The starting design was a 63-residue helical minibinder, set against a methyltransferase from the Microgenomates group. The target sequence may represent just one domain of that protein.

Target: MLTHIIPQIFQSKSLVNRRSIKNFINHFSKGDNWHELDIDKANLGYGWIHYSLIRLLKPKRVLCVGSRYGFIPAICALACKDNQQGIVDFVDAGYSQNSVADKKRHWGGVGFWRENNVKKHFAKYGLDSYIRMNVMTSQDFKKKFPKREWGYIYLDGDHSYKGIKEDFNNFWPSLLTGGFISFHDTQTNLENDLDYGVDKFWQELKKKYPAFEFPGSNGLGVVQK

Starting design: SFFSASFLDSFAAFVSKIRLTADQLDALEFIISSDGDLSSEEAARRDILLDALREKKEKLERR

Backbone model:
Amino acid sequence: MLTHIIPQIFQSKSLVNRRSIKNFINHFSKGDNWHELDIDKANLGYGWIHYSLIRLLKPKRVLCVGSRYGFIPAICALACKDNQQGIVDFVDAGYSQNSVADKKRHWGGVGFWRENNVKKHFAKYGLDSYIRMNVMTSQDFKKKFPKREWGYIYLDGDHSYKGIKEDFNNFWPSLLTGGFISFHDTQTNLENDLDYGVDKFWQELKKKYPAFEFPGSNGLGVVQK
Amino acid sequence: SFFSASFLDSFAAFVSKIRLTADQLDALEFIISSDGDLSSEEAARRDILLDALREKKEKLERR
């Protein structure tokens, strides 16, 4: 039986209707409204952008650095699943801004990835074969896999100028030609002191490479190698 | 629909500023065309984007 069916881009069981999309958002954002999410309208916000870029690139490997509850990593893994190709390296050190020790060293998150209850987090949505969780710093991850290359890279770890510049410099040489690095918070100024610097680094970077920014309150920037 | 008028505009700007292969332009056209239940405004914005994709692909193929 020879049937040519054009694959539908959004055929995952997780995204078949408004209820499944709301459940997906709730599971992977846990009430956060970053990334232009709108749970009431079942809208993935920037998730549609990440999904689309991966479906368009068909990369063999995707790198995601930083996510509180795994929303962007899960979207990237879903796109790999629907491509029937690719795997997401997800890297998060698991730091918490509520920990005195963690605040001394790094930009903090919520500590989710160091909790015992996270082992089945991606498997609940059938994504465990398309994503590998690495609970470590991005620097340690690069040292562990120094020759690994990626077709799509998302950087959302340390939001300081120094931190984002260091992550970019560590991974840019490992981005395949024609691939993208994307950044969250290119337009945001959520802090009155010197902690946020992604917007400043983005202004320097977009002058050097083919680049575009998707609009929103936080901004999603994309540069091409 | 998955893509608001704003995101369709953003994709049109994206296409103009980065390098895409002919195959990648075809993939983006497929992605954009797979959305359903568009308002009349969304459909108009989608048609503008699809024209931009076709024009860019024609430029690549003239070489």
């Amino acid at each position: 039986m020879l049937t040519h069916i054009i694959p539908q881009i959004f055929q995952s069981k997780s995204l078949v209707n408004r209820r499944s999309i709301k459940n997906f958002i709730n599971h992977f954002s846990k009430g956060d409204n970053w990334h232009e999410l709108d749970i009431d309208k079942a809208n993935l916000g920037y998730g549609w952008i990440h999904y689309s870029l991966i479906r368009l690139l068909k990369p063999k490997r995707v790198l995601c650095v930083g996510s509180r509850y795994g929303f962007i990593p899960a979207i990237c893994a879903l796109a790999c699943k629907d491509n029937q190709q690719g795997i997401v390296d997800f890297v998060d050190a698991g730091y918490s801004q509520n920990s005195v020790a963690d605040k001394k060293r790094h930009w903090g998150g919520v500590g989710f990835w160091r909790e015992n209850n996270v082992k089945k987090h991606f498997a609940k949505y059938g994504l465990d074969s398309y994503i590998r969780m690495n609970v470590m710093t991005s620097q340690d991850f690069k040292k562990k896999f120094p020759k690994r290359e990626w077709g799509y890279i998302y950087l959302d770890g340390d939001h300081s100028y120094k931190g984002i510049k260091e992550d970019f410099n560590n991974f840019w040489p490992s981005l395949l030609t024609g691939g993208f690095i994307s950044f969250h918070d290119t337009q945001t100024n959520l802090e009155n002191d010197l902690d946020y610097g992604v917007d400043k680094f983005w202004q320097e970077l977009k002058k050097k490479y083919p680049a575009f920014e998707f609009p929103g309150s936080n901004g999603l920037g994309v540069v091409q190698k | 629909s998955f893509f608001s008028a704003s995101f369709l505009d953003s994709f049109a700007a994206f296409v103009s500023k980065i390098r895409l292969t002919a195959d990648q332009l075809d993939a983006l056209e497929f992605i954009i065309s797979s959305d359903g239940d568009l308002s009349s405004e969304e459909a108009a914005r989608r048609d503008i984007l699809l024209d931009a994709l076709r024009e860019k692909k024609e430029k690549l193929e003239r070489r």

The binder lay across a largely hydrophobic surface. In its N-terminal loop, F2 and F3 met target W48, with F2 also touching target F10. Its first helix placed F7 and F11 around target I49, and S10, A13 and F14 by target F212. In the following loop, I18 touched target F180, while R19 hydrogen-bonded to target Q224 and K225. Binder L20, Q24 and L28 gathered around target L56, and further along the second helix F30 and I31 reached target I6 and I9, respectively. All structures and binding changes here were computed, not measured.

The first mutant was F2G+I18M. Binder F2 had rested on target F10 and W48, making a backbone hydrogen bond to the latter, and I18 had touched target F180 and Q224. The predicted grip loosened. M18 added contacts with target P210, A211 and F212, but G2 held nothing consistently and the binder changed position. Losing the aromatic ring was a plausible cause, though this pair could not separate the two effects.

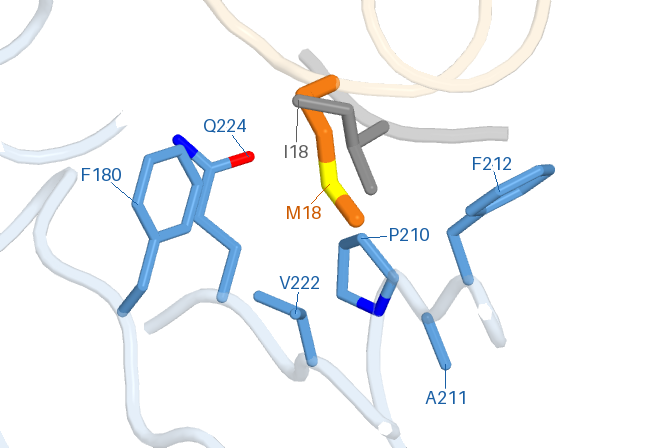
I18M, with the old side chain in gray, the new one in orange, and target F180, P210, A211, F212, V222 and Q224 in blue. Each close-up shows one of several predicted models, with close polar atoms joined by dashes; the text goes by what most predictions agree on, which may be fewer bonds.

The starting sequence remained the working design, and next came F7Q+I18M. Binder F7 had lain against target G45, Y46 and I49, and I18 against target F180 and Q224. This mutant was predicted to keep about the same affinity and was not adopted. Q7 hydrogen-bonded to the backbone of target G45, while M18 spread onto target P210, A211, F212 and V222. Either both substitutions were harmless or one offset the other.

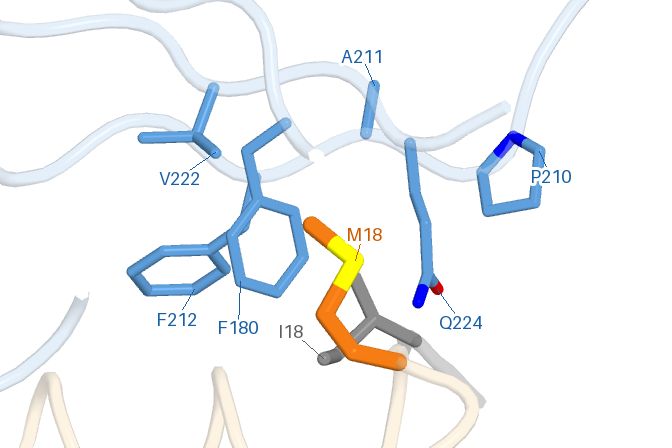
I18M among target F180, P210, A211, F212, V222 and Q224.

F2M replaced only the ring that sat on target F10 and W48. With this change, the working design remained the better predicted binder. M2 merely grazed target P7 and Q11, the binder moved, and its F3 left target W48 for I9. A flexible hydrophobic chain apparently could not stand in for a flat ring beside the tryptophan.

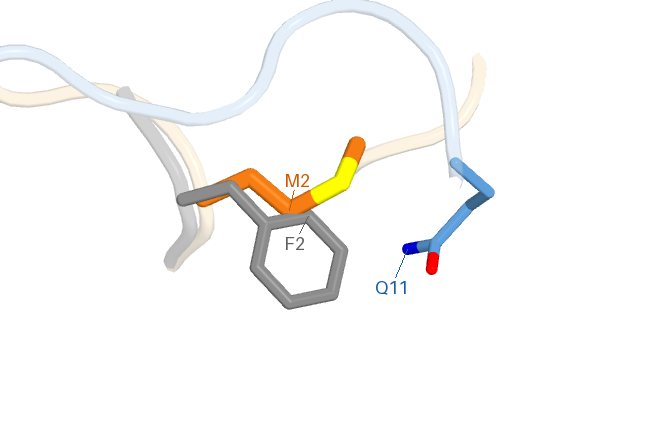
F2M near target Q11, with the old binder laid onto the new pose.

F11M changed a first-helix residue that had touched target I49 and S52. The result was an improvement in predicted binding, and this became the working design. M11 contacted target F214 instead. Binder F2 gained target I21, F7 exchanged target G45 for W48, and I18 gained target A211, although I31 lost target S52. The slimmer, more adaptable methionine may have let its neighbours settle more favorably.

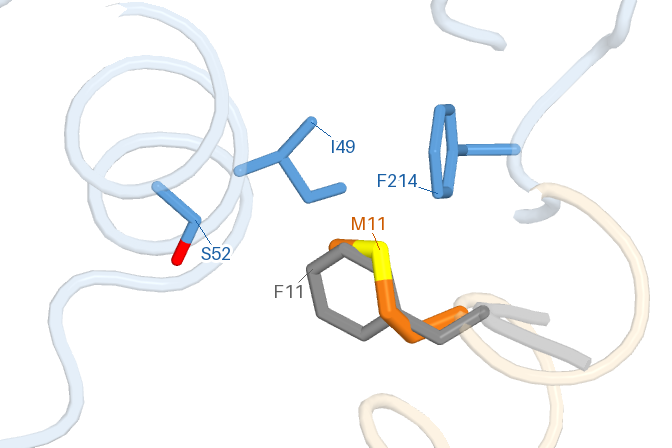
F11M with target I49, S52 and F214.

The binder was then altered by A27D, at a second-helix alanine that touched target L56. Its modelled grip loosened greatly. D27 formed a salt bridge with target K58, binder L28 gained target L56, and I18 lost target A211. The salt bridge looked attractive, but a carboxylate is costly to strip of water, and beside a leucine that cost may have outweighed the pairing.

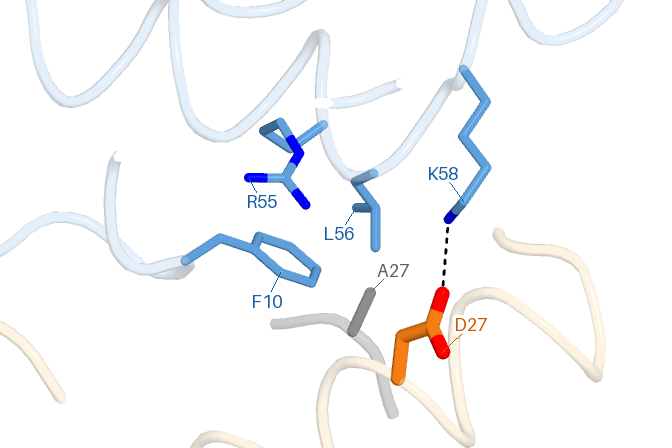
A27D with target F10, R55, L56 and K58.

F3Y added a hydroxyl to the loop phenylalanine that leaned on target W48. The mutant was predicted to lose a great deal of affinity. Y3 kept only a glancing contact with that tryptophan. Perhaps the site could not accommodate a polar tip on the ring, though the contacts alone did not explain so large a drop.

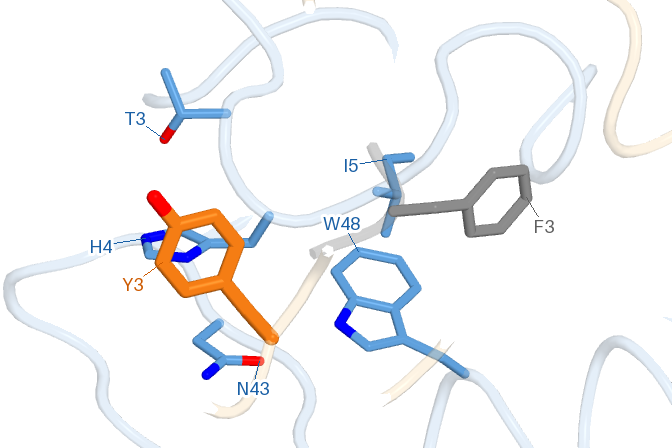
F3Y with target T3, H4, I5, N43 and W48, the old binder overlaid on the new pose.

Q24N+A27N changed two second-helix residues that both rested against target L56. With these in place, the working design was outperformed in the prediction, and the pair was carried forward alongside F11M. Both asparagines hydrogen-bonded to the backbone of target L56, and N27 also touched target K58. Binder L28 and I31 regained target L56 and S52, respectively, while I18 exchanged target Q224 for F212. Short, neutral amides probably suited the exposed backbone near the end of this target helix, since they can donate hydrogen bonds where a charged aspartate cannot. Neither substitution was tested alone.

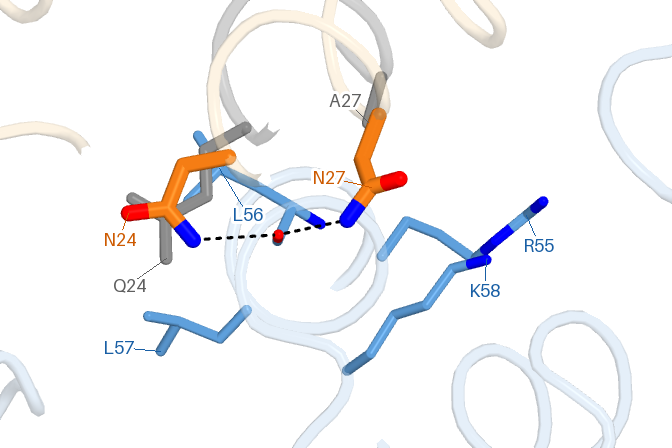
Q24N and A27N beside target R55, L56, L57 and K58.

F2G was next tried by itself, removing a ring that now touched target I9, I21 and W48. What followed was a decline in predicted binding. G2 had no lasting contact, the binder repositioned, and its F3 slid from target W48 to G45 and Y46. Together with F2M, this suggested that the phenylalanine helped hold the whole N-terminal loop in place.

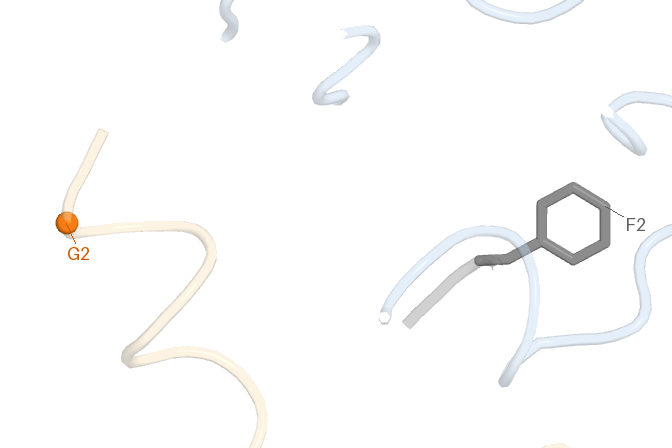
F2G, with the old binder laid onto the new pose and no target residue near enough to draw.

A13E put a charge on the first helix, where alanine had touched target F212. The computed grip stayed about as it was, and the working design kept alanine. E13 still touched the same ring, possibly using its methylene groups while leaving the carboxylate in water.

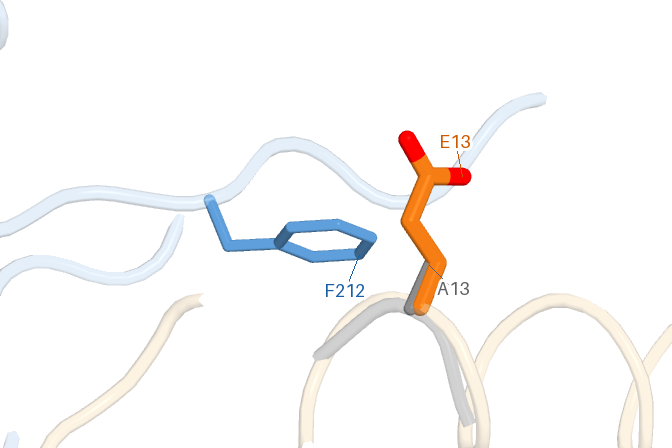
A13E beside target F212.

D35E lengthened a loop residue that had only brushed target I9. The mutant was expected to lose affinity on the basis of the computation. E35 made no persistent contact with the target, and losing so faint an interaction did not readily explain the result.

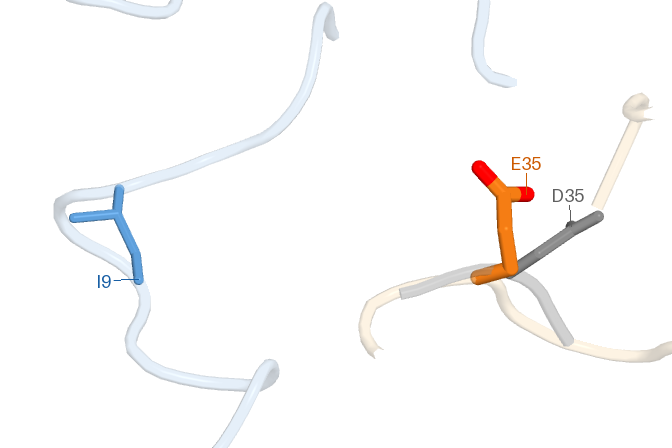
D35E near target I9.

I31A+S40D trimmed a second-helix isoleucine that lay on target S52 and R55, and changed a third-helix serine with no regular target contact. Against this mutant, the working design was the better predicted binder. A31 still touched target R55 and made a backbone-to-backbone hydrogen bond with target Q11, while D40 stayed unengaged. The binder shifted, separating F2 from target I21 and F3 from target W48, and breaking the hydrogen bond from N24 to target L56. Lost bulk at position 31 seemed the likelier cause, though it was not isolated.

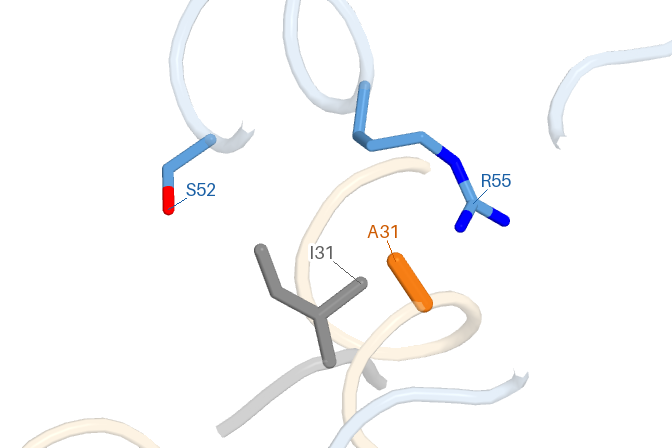
I31A with target S52 and R55.

K17Q+I18M changed a lysine that lay on target F212 and the adjacent isoleucine, which touched target F180, P210, A211 and F212. Introducing them brought a decline in predicted binding. Both new residues kept those contacts, and M18 added target Q224. The contacts therefore offered no explanation, and neither substitution could be singled out.

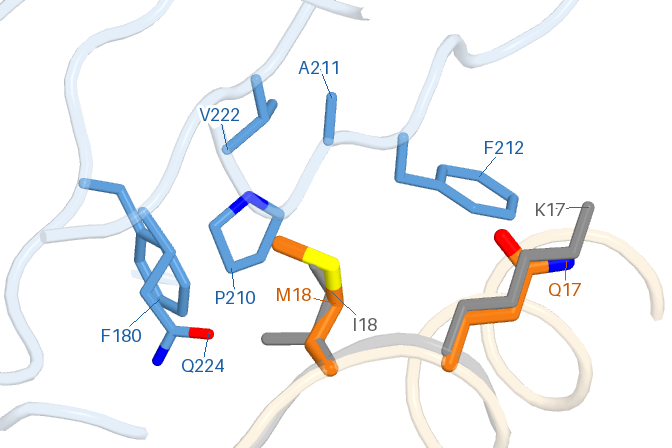
K17Q and I18M with target F180, P210, A211, F212, V222 and Q224.

The binder was next altered by S10Y+I31A. Its S10 had touched target F214, and I31 had touched target S52 and R55. The predicted hold on the target weakened. Y10 reached target P215 as well as F214, and A31 again bonded to the backbone of target Q11. As in the earlier I31A mutant, the binder moved, with F2 losing target I21 and F3 losing target W48. The repetition suggested that the isoleucine helped set how the binder sat.

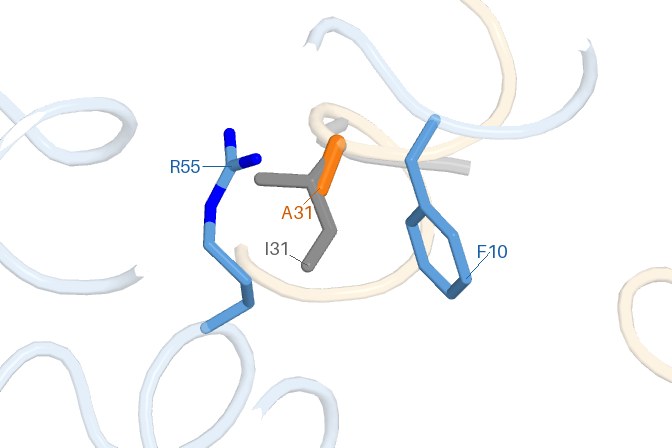
I31A with target F10 and R55, the old binder superimposed on the new pose.

S10Y alone enlarged the serine beside target F214. This mutant was predicted to retain roughly the working design's affinity and was not carried forward. Y10 again touched target F214 and P215, so there seemed to be room for a ring but little reward. That pointed to I31A as the main liability in the preceding pair.

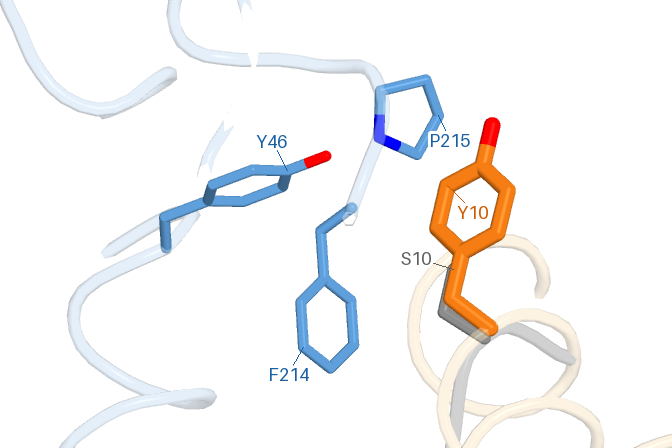
S10Y with target Y46, F214 and P215.

S39T added a methyl group to a loop serine that made no sustained contact with the target. The working design was about matched in predicted binding and stayed unchanged. T39 was likewise unengaged, which probably explained the indifference.

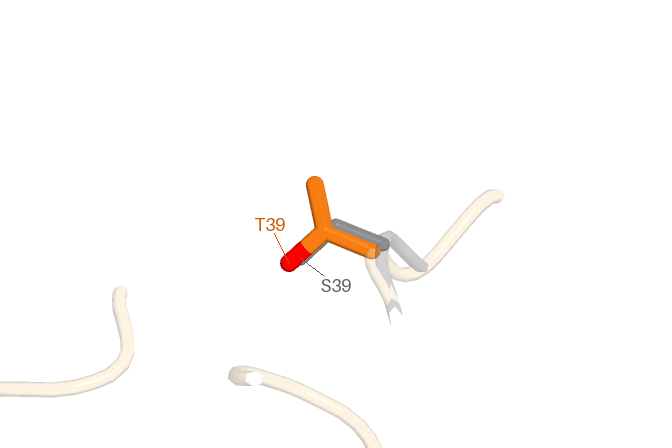
S39T, with no target residue close enough to be shown.

S34N replaced a second-helix serine that touched target I9. It produced no real shift in predicted binding, and serine was retained. N34 only skimmed target P7, suggesting that the original contact contributed little.

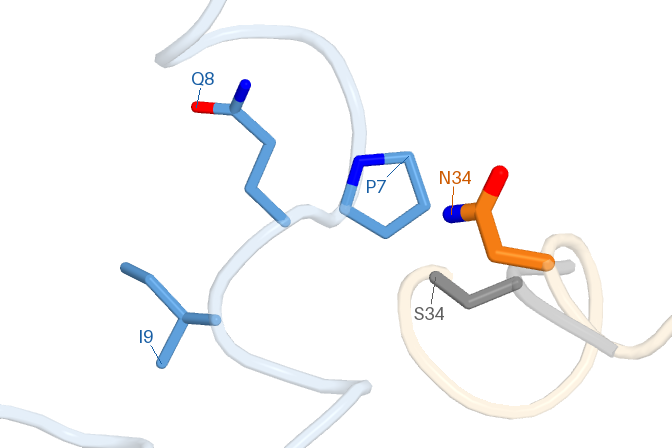
S34N near target P7, Q8 and I9.

F7W+K17L altered both ends of the first helix, where F7 had rested on target W48 and I49, and K17 on target F212. The modelled grip slackened. Yet W7 kept both contacts, added target S52, and hydrogen-bonded to that serine and to the backbone of target W48. L17 stayed on target F212, and binder F30 gained target F10. The richer contacts did not account for the decline, which could have come from the larger ring, the loss of lysine, or both.

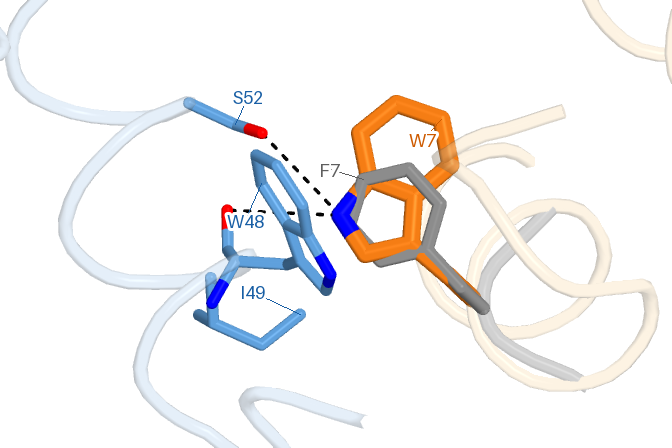
F7W with target W48, I49 and S52.

The best design overall was F11M+Q24N+A27N. It was predicted to bind far better than the starting design, and its interface was modelled with confidence.

Final design: SFFSASFLDSMAAFVSKIRLTADNLDNLEFIISSDGDLSSEEAARRDILLDALREKKEKLERR

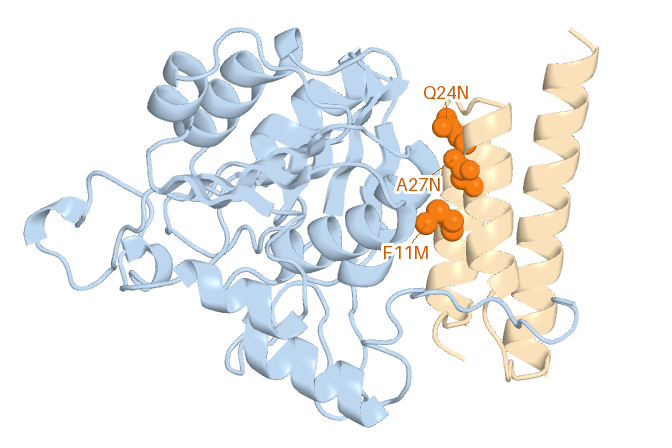
The final complex, with the target in pale blue, the binder in pale orange, and the side chains that differ from the start as orange spheres.

Taken together, the predictions favored a binder that covered three neighbouring parts of this target. Around target W48, with I9 and I21 nearby, they favored phenylalanine at binder positions 2 and 3. Glycine or methionine at 2 weakened predicted binding, and tyrosine at 3 weakened it greatly. Binder F7 completed this patch on target W48 and I49, though its own importance was never isolated.

On the aromatic surface of target F180, F212 and F214, flexible methionine was preferred to phenylalanine at binder position 11. Hydrophobic F14 and I18 covered much of that surface, and R19 supplied hydrogen bonds to target Q224 and K225, although F14 and R19 were never varied. Around target L56, the predictions favored the pair of neutral asparagines at binder positions 24 and 27, bonded to the target backbone and flanked by L20 and L28. They also appeared to favor a bulky hydrophobic residue at 31, against target S52 and R55.

Binder positions 10, 13, 34 and 39 tolerated the substitutions tried without benefiting from them. Beyond the changes at 2 and 3, the predictions argued most strongly against aspartate at 27, and also against glutamate at 35, both mutants carrying I31A, and both pairs that replaced K17. An added salt bridge, hydrogen bond or hydrophobic contact was not by itself a sign of better predicted binding, and every mutant that displaced the binder from its pose fared worse.